Designing a nanobody against a Bacteroidales CRISPR-associated protein

The target is a CRISPR-associated protein from Bacteroidales: MPDNHMFINLSNHPSSKWTESQIKAAEQYGEIVDMQFPNVDPAGDTTYIDDLANEYAQKVNYITNGTPSVVHIMGEMTLTFAIIIKLQKMNFNCVCSTTERIVEDLDNGEKKVLFNFVKFRNYAKM

The starting nanobody, numbered sequentially along its chain: QVQLVETGGGLVQPGGSLRLSCTASGFDISKEVLTWYRQAPGKQRELVAVIASKGGRTNYTDSVRGRFTISRDNTKNMVYLQMNSLKPEDTAVYYCNVDPANSWGQGTQVTVSS

Structure prediction before any mutation:
Amino acid sequence: MPDNHMFINLSNHPSSKWTESQIKAAEQYGEIVDMQFPNVDPAGDTTYIDDLANEYAQKVNYITNGTPSVVHIMGEMTLTFAIIIKLQKMNFNCVCSTTERIVEDLDNGEKKVLFNFVKFRNYAKM
Amino acid sequence: QVQLVETGGGLVQPGGSLRLSCTASGFDISKEVLTWYRQAPGKQRELVAVIASKGGRTNYTDSVRGRFTISRDNTKNMVYLQMNSLKPEDTAVYYCNVDPANSWGQGTQVTVSS
């Protein structure tokens, strides 16, 4: 784990619910800090989204305070995209989680579908 | 359901001190980045202080650095803002928040007047 590096988890899947493999993968980037992704008002317009994105980018910038950091972000698409644009202008690397679909047969003849963490993937740079 | 309630505001003279409290219910603050904001009349809401989920990392806006201290008590599910050396420009309604997209509480009024 790199000293004085941070991994900001800006999502609604807190790291306390991650598998050990996902925790270990995140810790290769730095100390995990959970940050709640908001419930986005579906009636909000583009100005509403831009204002929220500014607030979240500022929140990330303040908590990291110049510490080398990676930002894991997943949530409502329009806010996620707006936050990524602002964070990348501040030279943050942004990633998302990837998963694979696994089907397990149950004793009752039904199938259980699971999504297992595979890796963190970089968002495209703007 | 998530709820944050701010208390501890009041009227103080310049140079005075106040301690604001934020009581959280409906979620566990130990896993959250928590923020104090303030909004003065006729101005936009601004970030004042932030505290990480653990490890004690904090930061402050420049105008309050060295005078304000954010802290948390995870066992009581509470967040605090200790405000020392208060100035008239600190006059505002203060809010604690974890999710600025959701409704804000009523906040607590801090008034610094000679």

None of these binders has been made or tested; all structures and binding effects are computed predictions.

Problem. Binder V33, in CDR1, rests against target M35 and K59. Does V33L impair predicted binding?

Solution. Yes, so the starting design remains the running best. The candidate has no reliable pose, leaving no contacts to explain why a slightly longer hydrophobic side chain does worse.

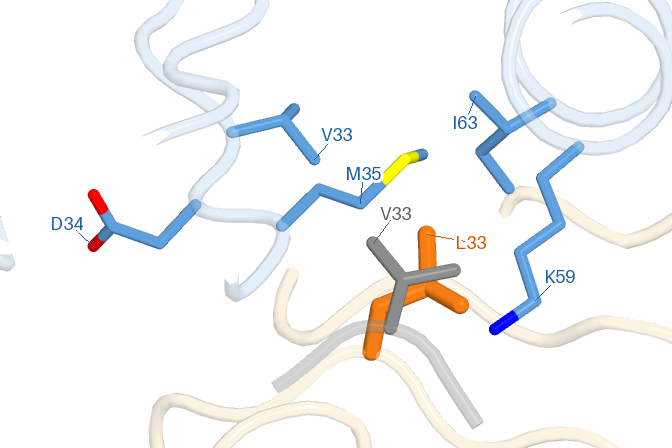
V33L near target M35 and K59, with the old side chain gray, the new one orange and target residues blue. These views use one predicted model apiece and draw its polar contacts as dashes; the description keeps to bonds found in a majority of the models.

Problem. Rate V33Y, which offers target M35 and K59 an aromatic ring in place of the binder's valine: helps, hurts, or neutral?

Solution. It hurts predicted binding, and valine stays. The binder cannot be placed with confidence; tyrosine may be too bulky here.

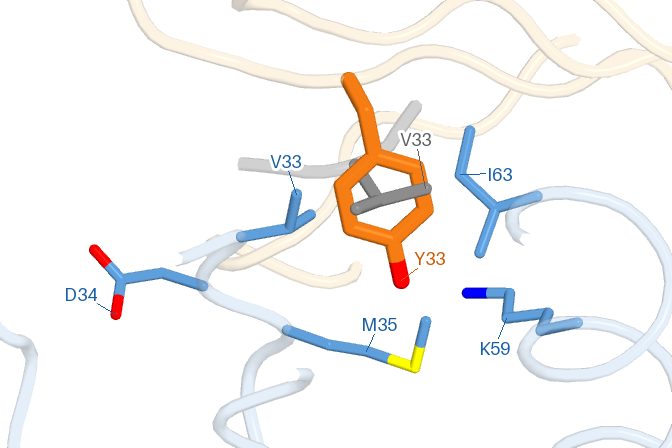
V33Y near target M35, K59 and I63.

Problem. Give me a call on V33P, replacing the same binder valine beside target M35 and K59: keep, cut, or indifferent?

Solution. Cut; predicted binding worsens. No dependable pose emerges. Proline restricts the backbone and removes its amide hydrogen, which may distort CDR1.

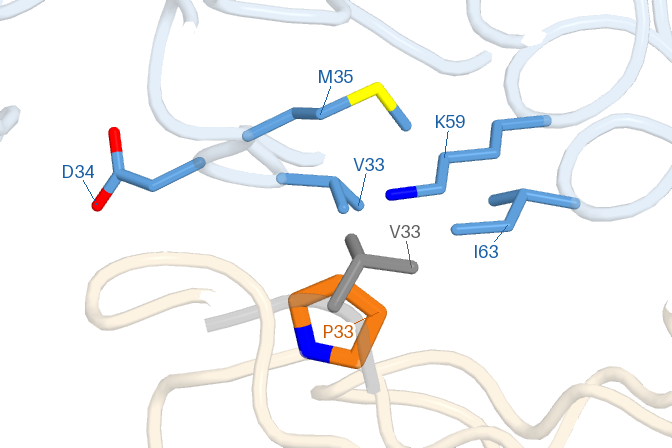
V33P near target D34, M35 and K59.

Problem. V33H exchanges the binder valine touching target M35 and K59 for a polar ring. Does it impair predicted binding?

Solution. No, modelled binding improves, and this becomes the running best. Binder H33 contacts target V33 and I63 and hydrogen-bonds to the backbone of target D34. The pose shifts: binder Y37 gains a hydrogen bond to target E55, while binder V98 loses its backbone bond to target K59. Histidine plausibly suits a strand offering both nonpolar surface and a backbone partner.

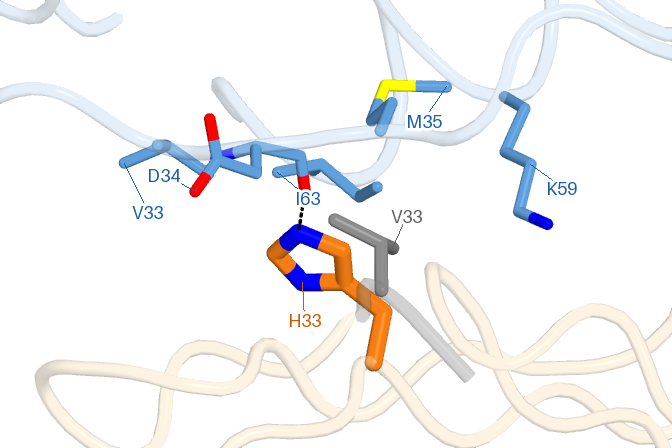
V33H near target V33, D34 and I63.

Problem. Binder H33 engages target V33, D34 and I63, while binder A101 in CDR3 has no stable partner. Rate H33L/A101P: helps, hurts, or neutral?

Solution. It hurts computed binding and is dropped. Binder L33 meets target K59 and I63, and binder P101 grazes target Q36. Losing the histidine's hydrogen bond and the salt bridge from binder K54 to target E31 may contribute.

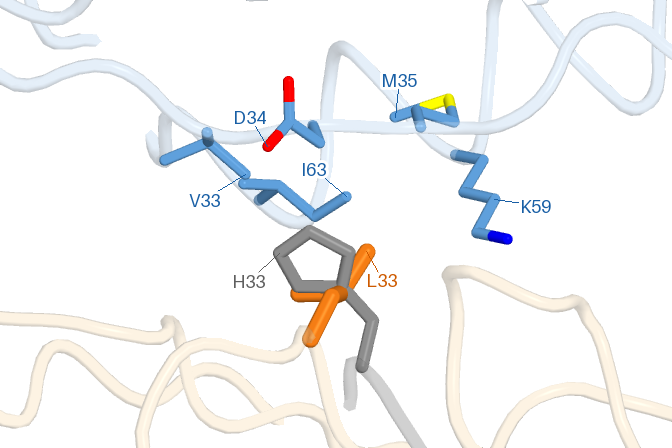
H33L near target D34, K59 and I63.

Problem. Binder A52, in CDR2, only brushes target I63. Give me a call on A52D: keep, cut, or indifferent?

Solution. Indifferent; predicted binding is about flat, so alanine stays. The aspartate finds no lasting partner. Binder N59 gains contact with target N65 while binder K54 loses its bridge to target E31, changes that may offset each other.

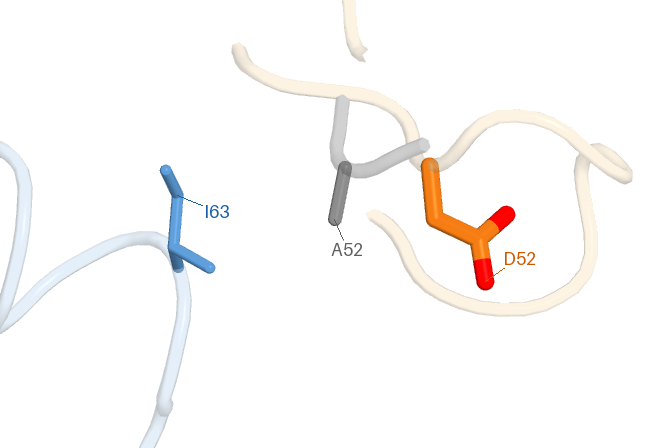
A52D beside target I63.

Problem. Binder H33 still engages target V33, D34 and I63, and binder A52 skims target I63. Does H33L/A52D impair predicted binding?

Solution. No, it improves modelled binding, and both replacements carry forward. In a shifted pose, both residues contact target I63, and the leucine also reaches target M35. Binder R57 gains a salt bridge to target E31 as binder R45 loses one to target E55. Leucine fares poorly in both candidates retaining binder A52, and aspartate alone is neutral, so the benefit appears to depend on the pairing.

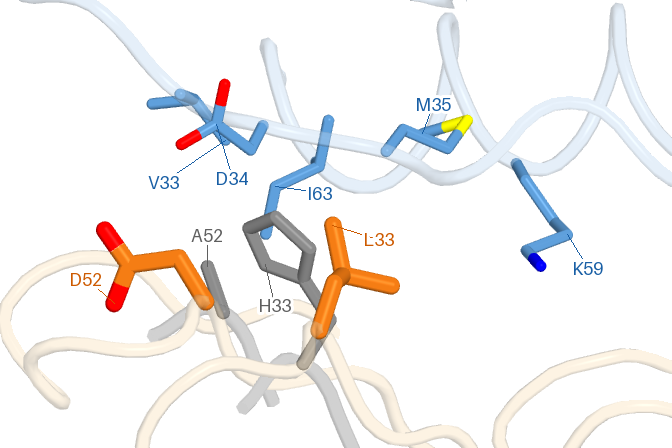
H33L/A52D near target M35 and I63.

Problem. In CDR3, binder D99 touches target P38 and hydrogen-bonds to target Y56, binder P100 lies against target E55 and Y56, and binder A101 meets target L52. Rate D99L/P100M/A101P: helps, hurts, or neutral?

Solution. It hurts predicted binding, so the running best stands. The pose shifts, putting the loop against the target strand around M35 and Q36, and binder V50 and D52 leave target I63. The added hydrophobic contact probably cannot repay those losses and the missing aspartate hydrogen bond.

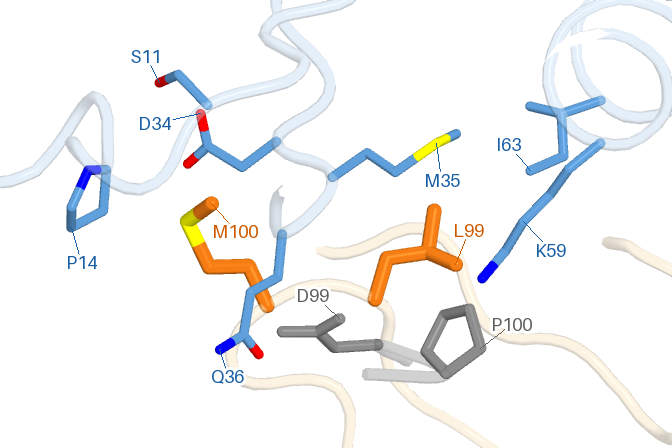
D99L/P100M near target M35, Q36 and I63, with the old binder laid onto the new pose.

Problem. Binder L33 and D52 share target I63, the leucine also touches target M35, and binder P100 meets target E55 and Y56. Give me a call on L33N/D52N/P100S: keep, cut, or indifferent?

Solution. Cut; predicted binding worsens sharply, with no trustworthy pose. Nonpolar surface, a charge and loop rigidity disappear together, and any of them could matter.

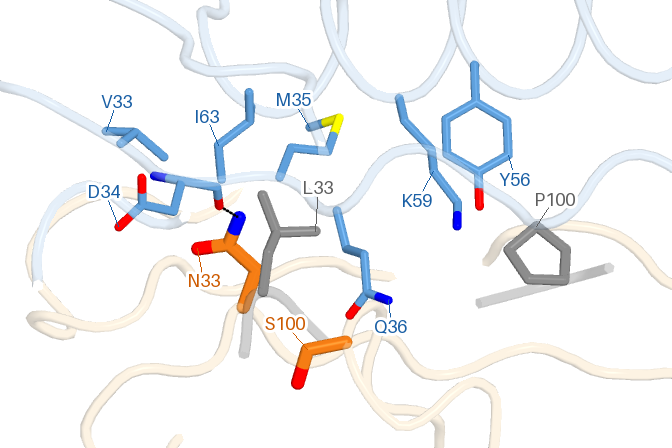
L33N/P100S near target M35, Y56 and I63.

Problem. Binder L33 contacts target M35 and I63, binder I51 grazes target I63, and binder R57 touches target M6 and pairs with target E31. Does L33M/I51S/R57L impair predicted binding?

Solution. Yes, and the candidate is set aside. The methionine retains leucine's partners and adds target K59, while the serine still grazes target I63. Binder L57 keeps target M6 but cannot form a salt bridge. That loss may contribute, as may a pose shift that takes binder P100 off target E55 and Y56.

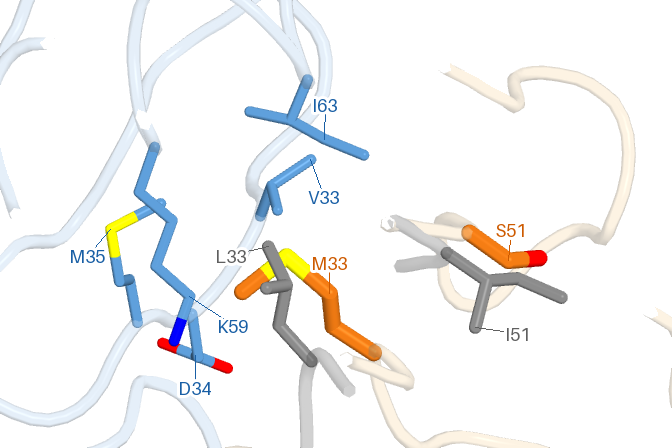
L33M/I51S near target M35, K59 and I63.

Problem. Binder D28 and G55 have no consistent target contact, and binder A101 rests on target L52. Rate D28T/G55P/A101P: helps, hurts, or neutral?

Solution. It helps predicted binding, and all three join the running best. Binder T28 and P55 remain unengaged, and binder P101 just brushes target Q36. The pose shifts: binder L33 reaches target V33 and binder R45 regains its bridge to target E55, though binder Y37 loses its hydrogen bond there. The prolines may stiffen the loops usefully, but no single replacement can be credited.

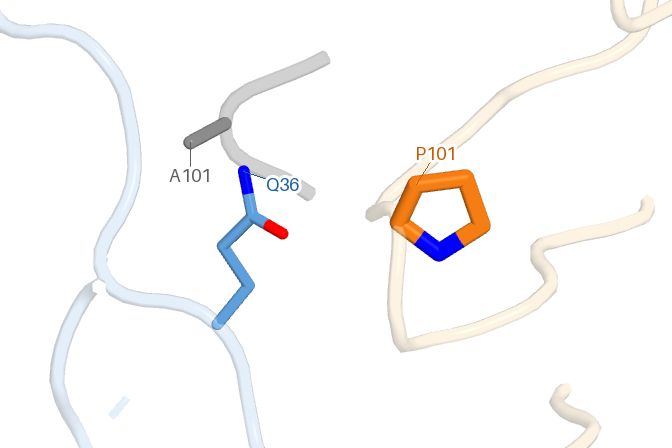
A101P beside target Q36, with the old binder laid onto the new pose.

Problem. Binder K31 lacks a stable partner, binder D52 touches target I63, and binder N102 hydrogen-bonds to target Y56. Give me a call on K31D/D52S/N102P: keep, cut, or indifferent?

Solution. Cut; computed binding is far worse, and the pose is uncertain. Proline cannot supply asparagine's hydrogen bond, a possible cause, though the other replacements may share the blame.

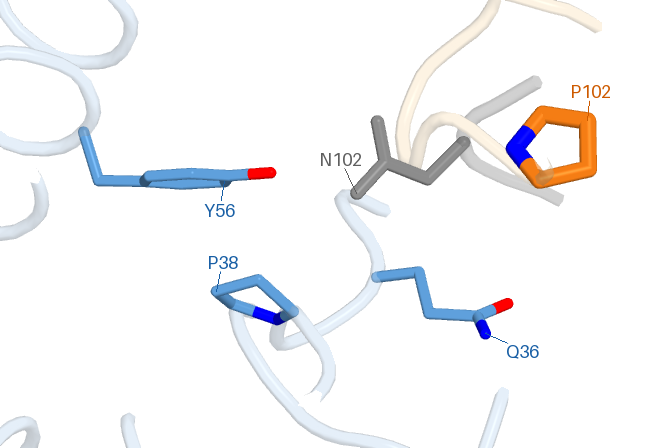
N102P near target Q36, P38 and Y56, with the variant laid onto the earlier design's pose.

Problem. Binder G56, in CDR2, makes no sustained contact with the target. Does G56D impair predicted binding?

Solution. No; modelled binding is left about intact, and glycine stays. The aspartate also finds no partner, which probably explains why its charge matters little.

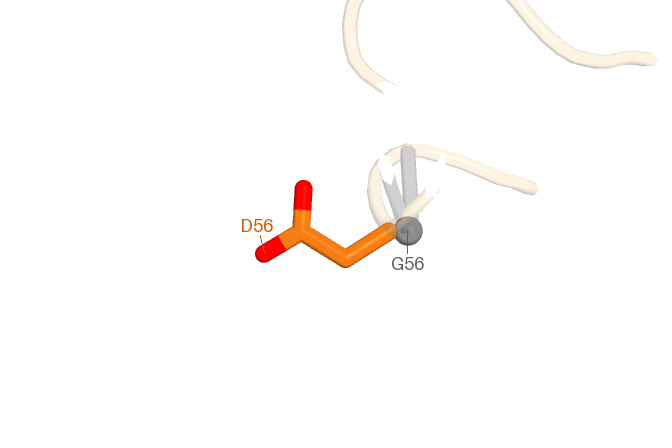
G56D, with no target residue close enough to draw.

Problem. Binder E32, in CDR1, has no regular target partner. Rate E32S: helps, hurts, or neutral?

Solution. It helps predicted binding and enters the running best. Serine has no partner either, and binder P100 eases off target D34, so the contacts do not explain the gain. Less repulsion from the target's acidic residues is one possibility.

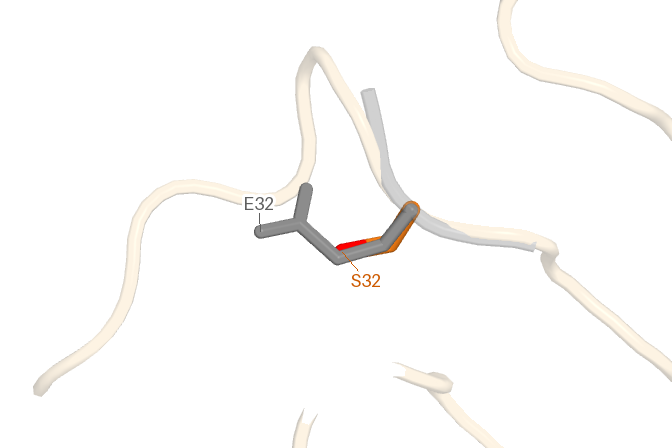
E32S, with no target residue near enough to show.

Problem. Binder L33 sits against target V33, M35 and I63, binder R57 pairs with target E31, and binder P101 skims target Q36. Give me a call on L33W/R57I/P101D: keep, cut, or indifferent?

Solution. Cut; expected binding falls steeply, and no credible pose remains. Tryptophan may crowd the hydrophobic patch, isoleucine cannot keep the salt bridge, and aspartate may loosen CDR3, but these effects cannot be separated.

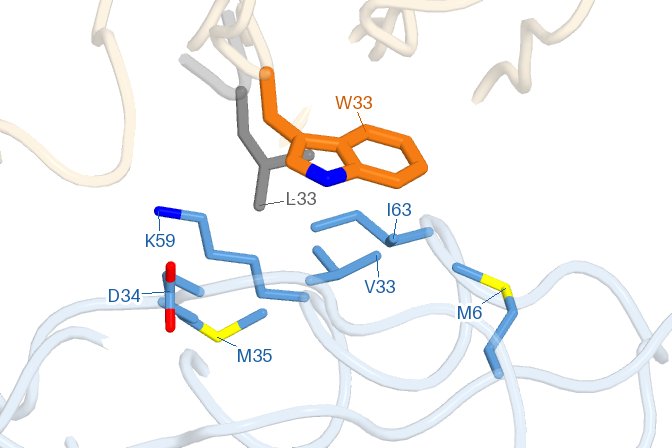
L33W near target V33, M35 and I63.

Problem. L33K replaces the binder leucine touching target V33, M35 and I63 with lysine. Does it impair predicted binding?

Solution. Yes, severely, so leucine stays. The binder has no reliable placement. A positive charge is probably costly against this nonpolar patch, especially with target K59 nearby.

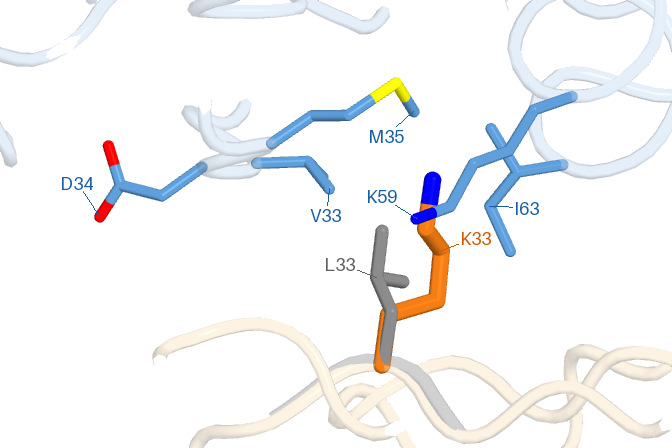
L33K near target M35, K59 and I63, with the variant laid onto the earlier design's pose.

Problem. Neither binder I29 nor binder G56 steadily touches the target. Rate I29F/G56D: helps, hurts, or neutral?

Solution. Neutral for predicted binding, and neither is adopted. Binder P100 regains contact with target D34, but both new side chains stay out of the interface, consistent with their small effect.

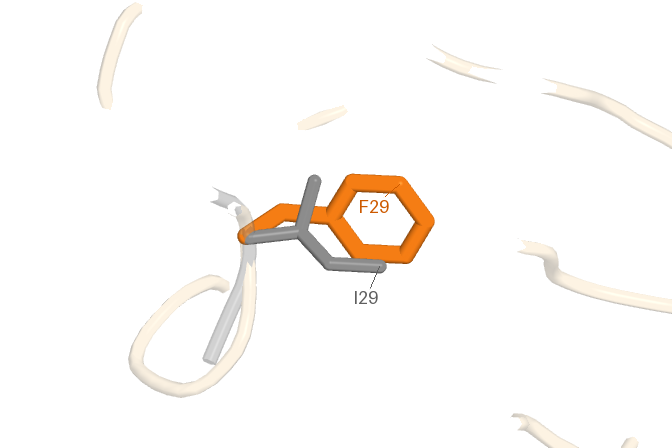
I29F, with no target residue within drawing range.

Problem. Binder P100 lightly touches target D34 and Q36. Give me a call on P100A: keep, cut, or indifferent?

Solution. Cut; predicted binding worsens. Alanine makes the same light contacts, but packing is lost between binder L33 and target V33, binder N59 and target N65, and binder D99 and target Q36. Proline likely serves by holding the loop's shape.

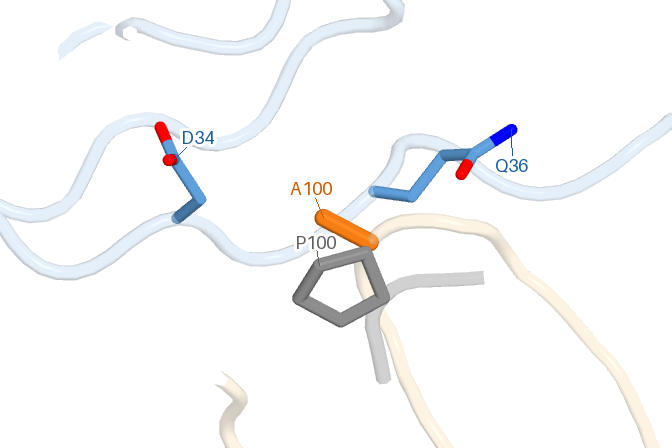
P100A near target D34 and Q36.

Problem. Binder N102 lies against target Q36 and hydrogen-bonds to target Y56. Does N102V impair predicted binding?

Solution. Yes, greatly, and asparagine stays. Valine still touches target Q36 and adds a backbone hydrogen bond to it, but the bond to target Y56 disappears. That polar link appears important, which also fits the candidate containing N102P.

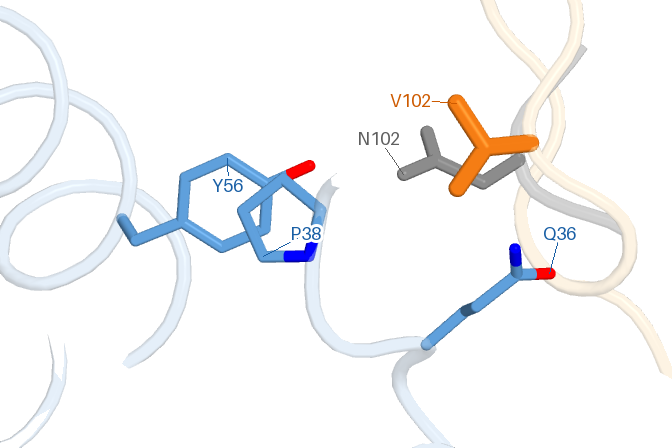
N102V near target Q36, P38 and Y56.

The overall best design carries D28T/E32S/V33L/A52D/G55P/A101P: QVQLVETGGGLVQPGGSLRLSCTASGFTISKSLLTWYRQAPGKQRELVAVIDSKPGRTNYTDSVRGRFTISRDNTKNMVYLQMNSLKPEDTAVYYCNVDPPNSWGQGTQVTVSS

Its predicted binding is far better than the starting design's, with moderate confidence in the modelled interface.

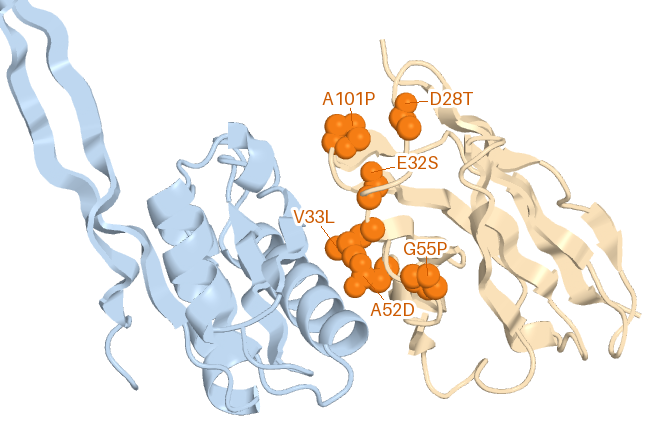
The whole final complex, with the target pale blue, the binder pale orange and side chains that differ from the start as orange spheres.

Against this target, the predictions favor a medium-sized, uncharged side chain at binder position 33, covering target V33, M35 and I63. Leucine serves when paired with binder D52, and histidine serves with binder A52. The hydrophobic binder residues L47 and V50 extend this packing along the target helix around Y62.

Around that patch, the favored design supplies matched charges: binder R45 for target E55, binder K54 and R57 for target E31, and binder D99 for target K59. Hydrogen bonds join binder Q44 to target D51, and binder N59 and T61 to target Y62, though none of these polar positions is varied alone. Single replacements more directly support the binder's asparagine at 102 for target Y56, proline at 100, and serine over glutamate at 32.

The predictions disfavor lysine, proline and probably large aromatics at binder position 33, a looser CDR3, and removing the side-chain hydrogen bond at binder position 102. They also favor judging replacements in context, since the same leucine can lose with one neighbor and win with another.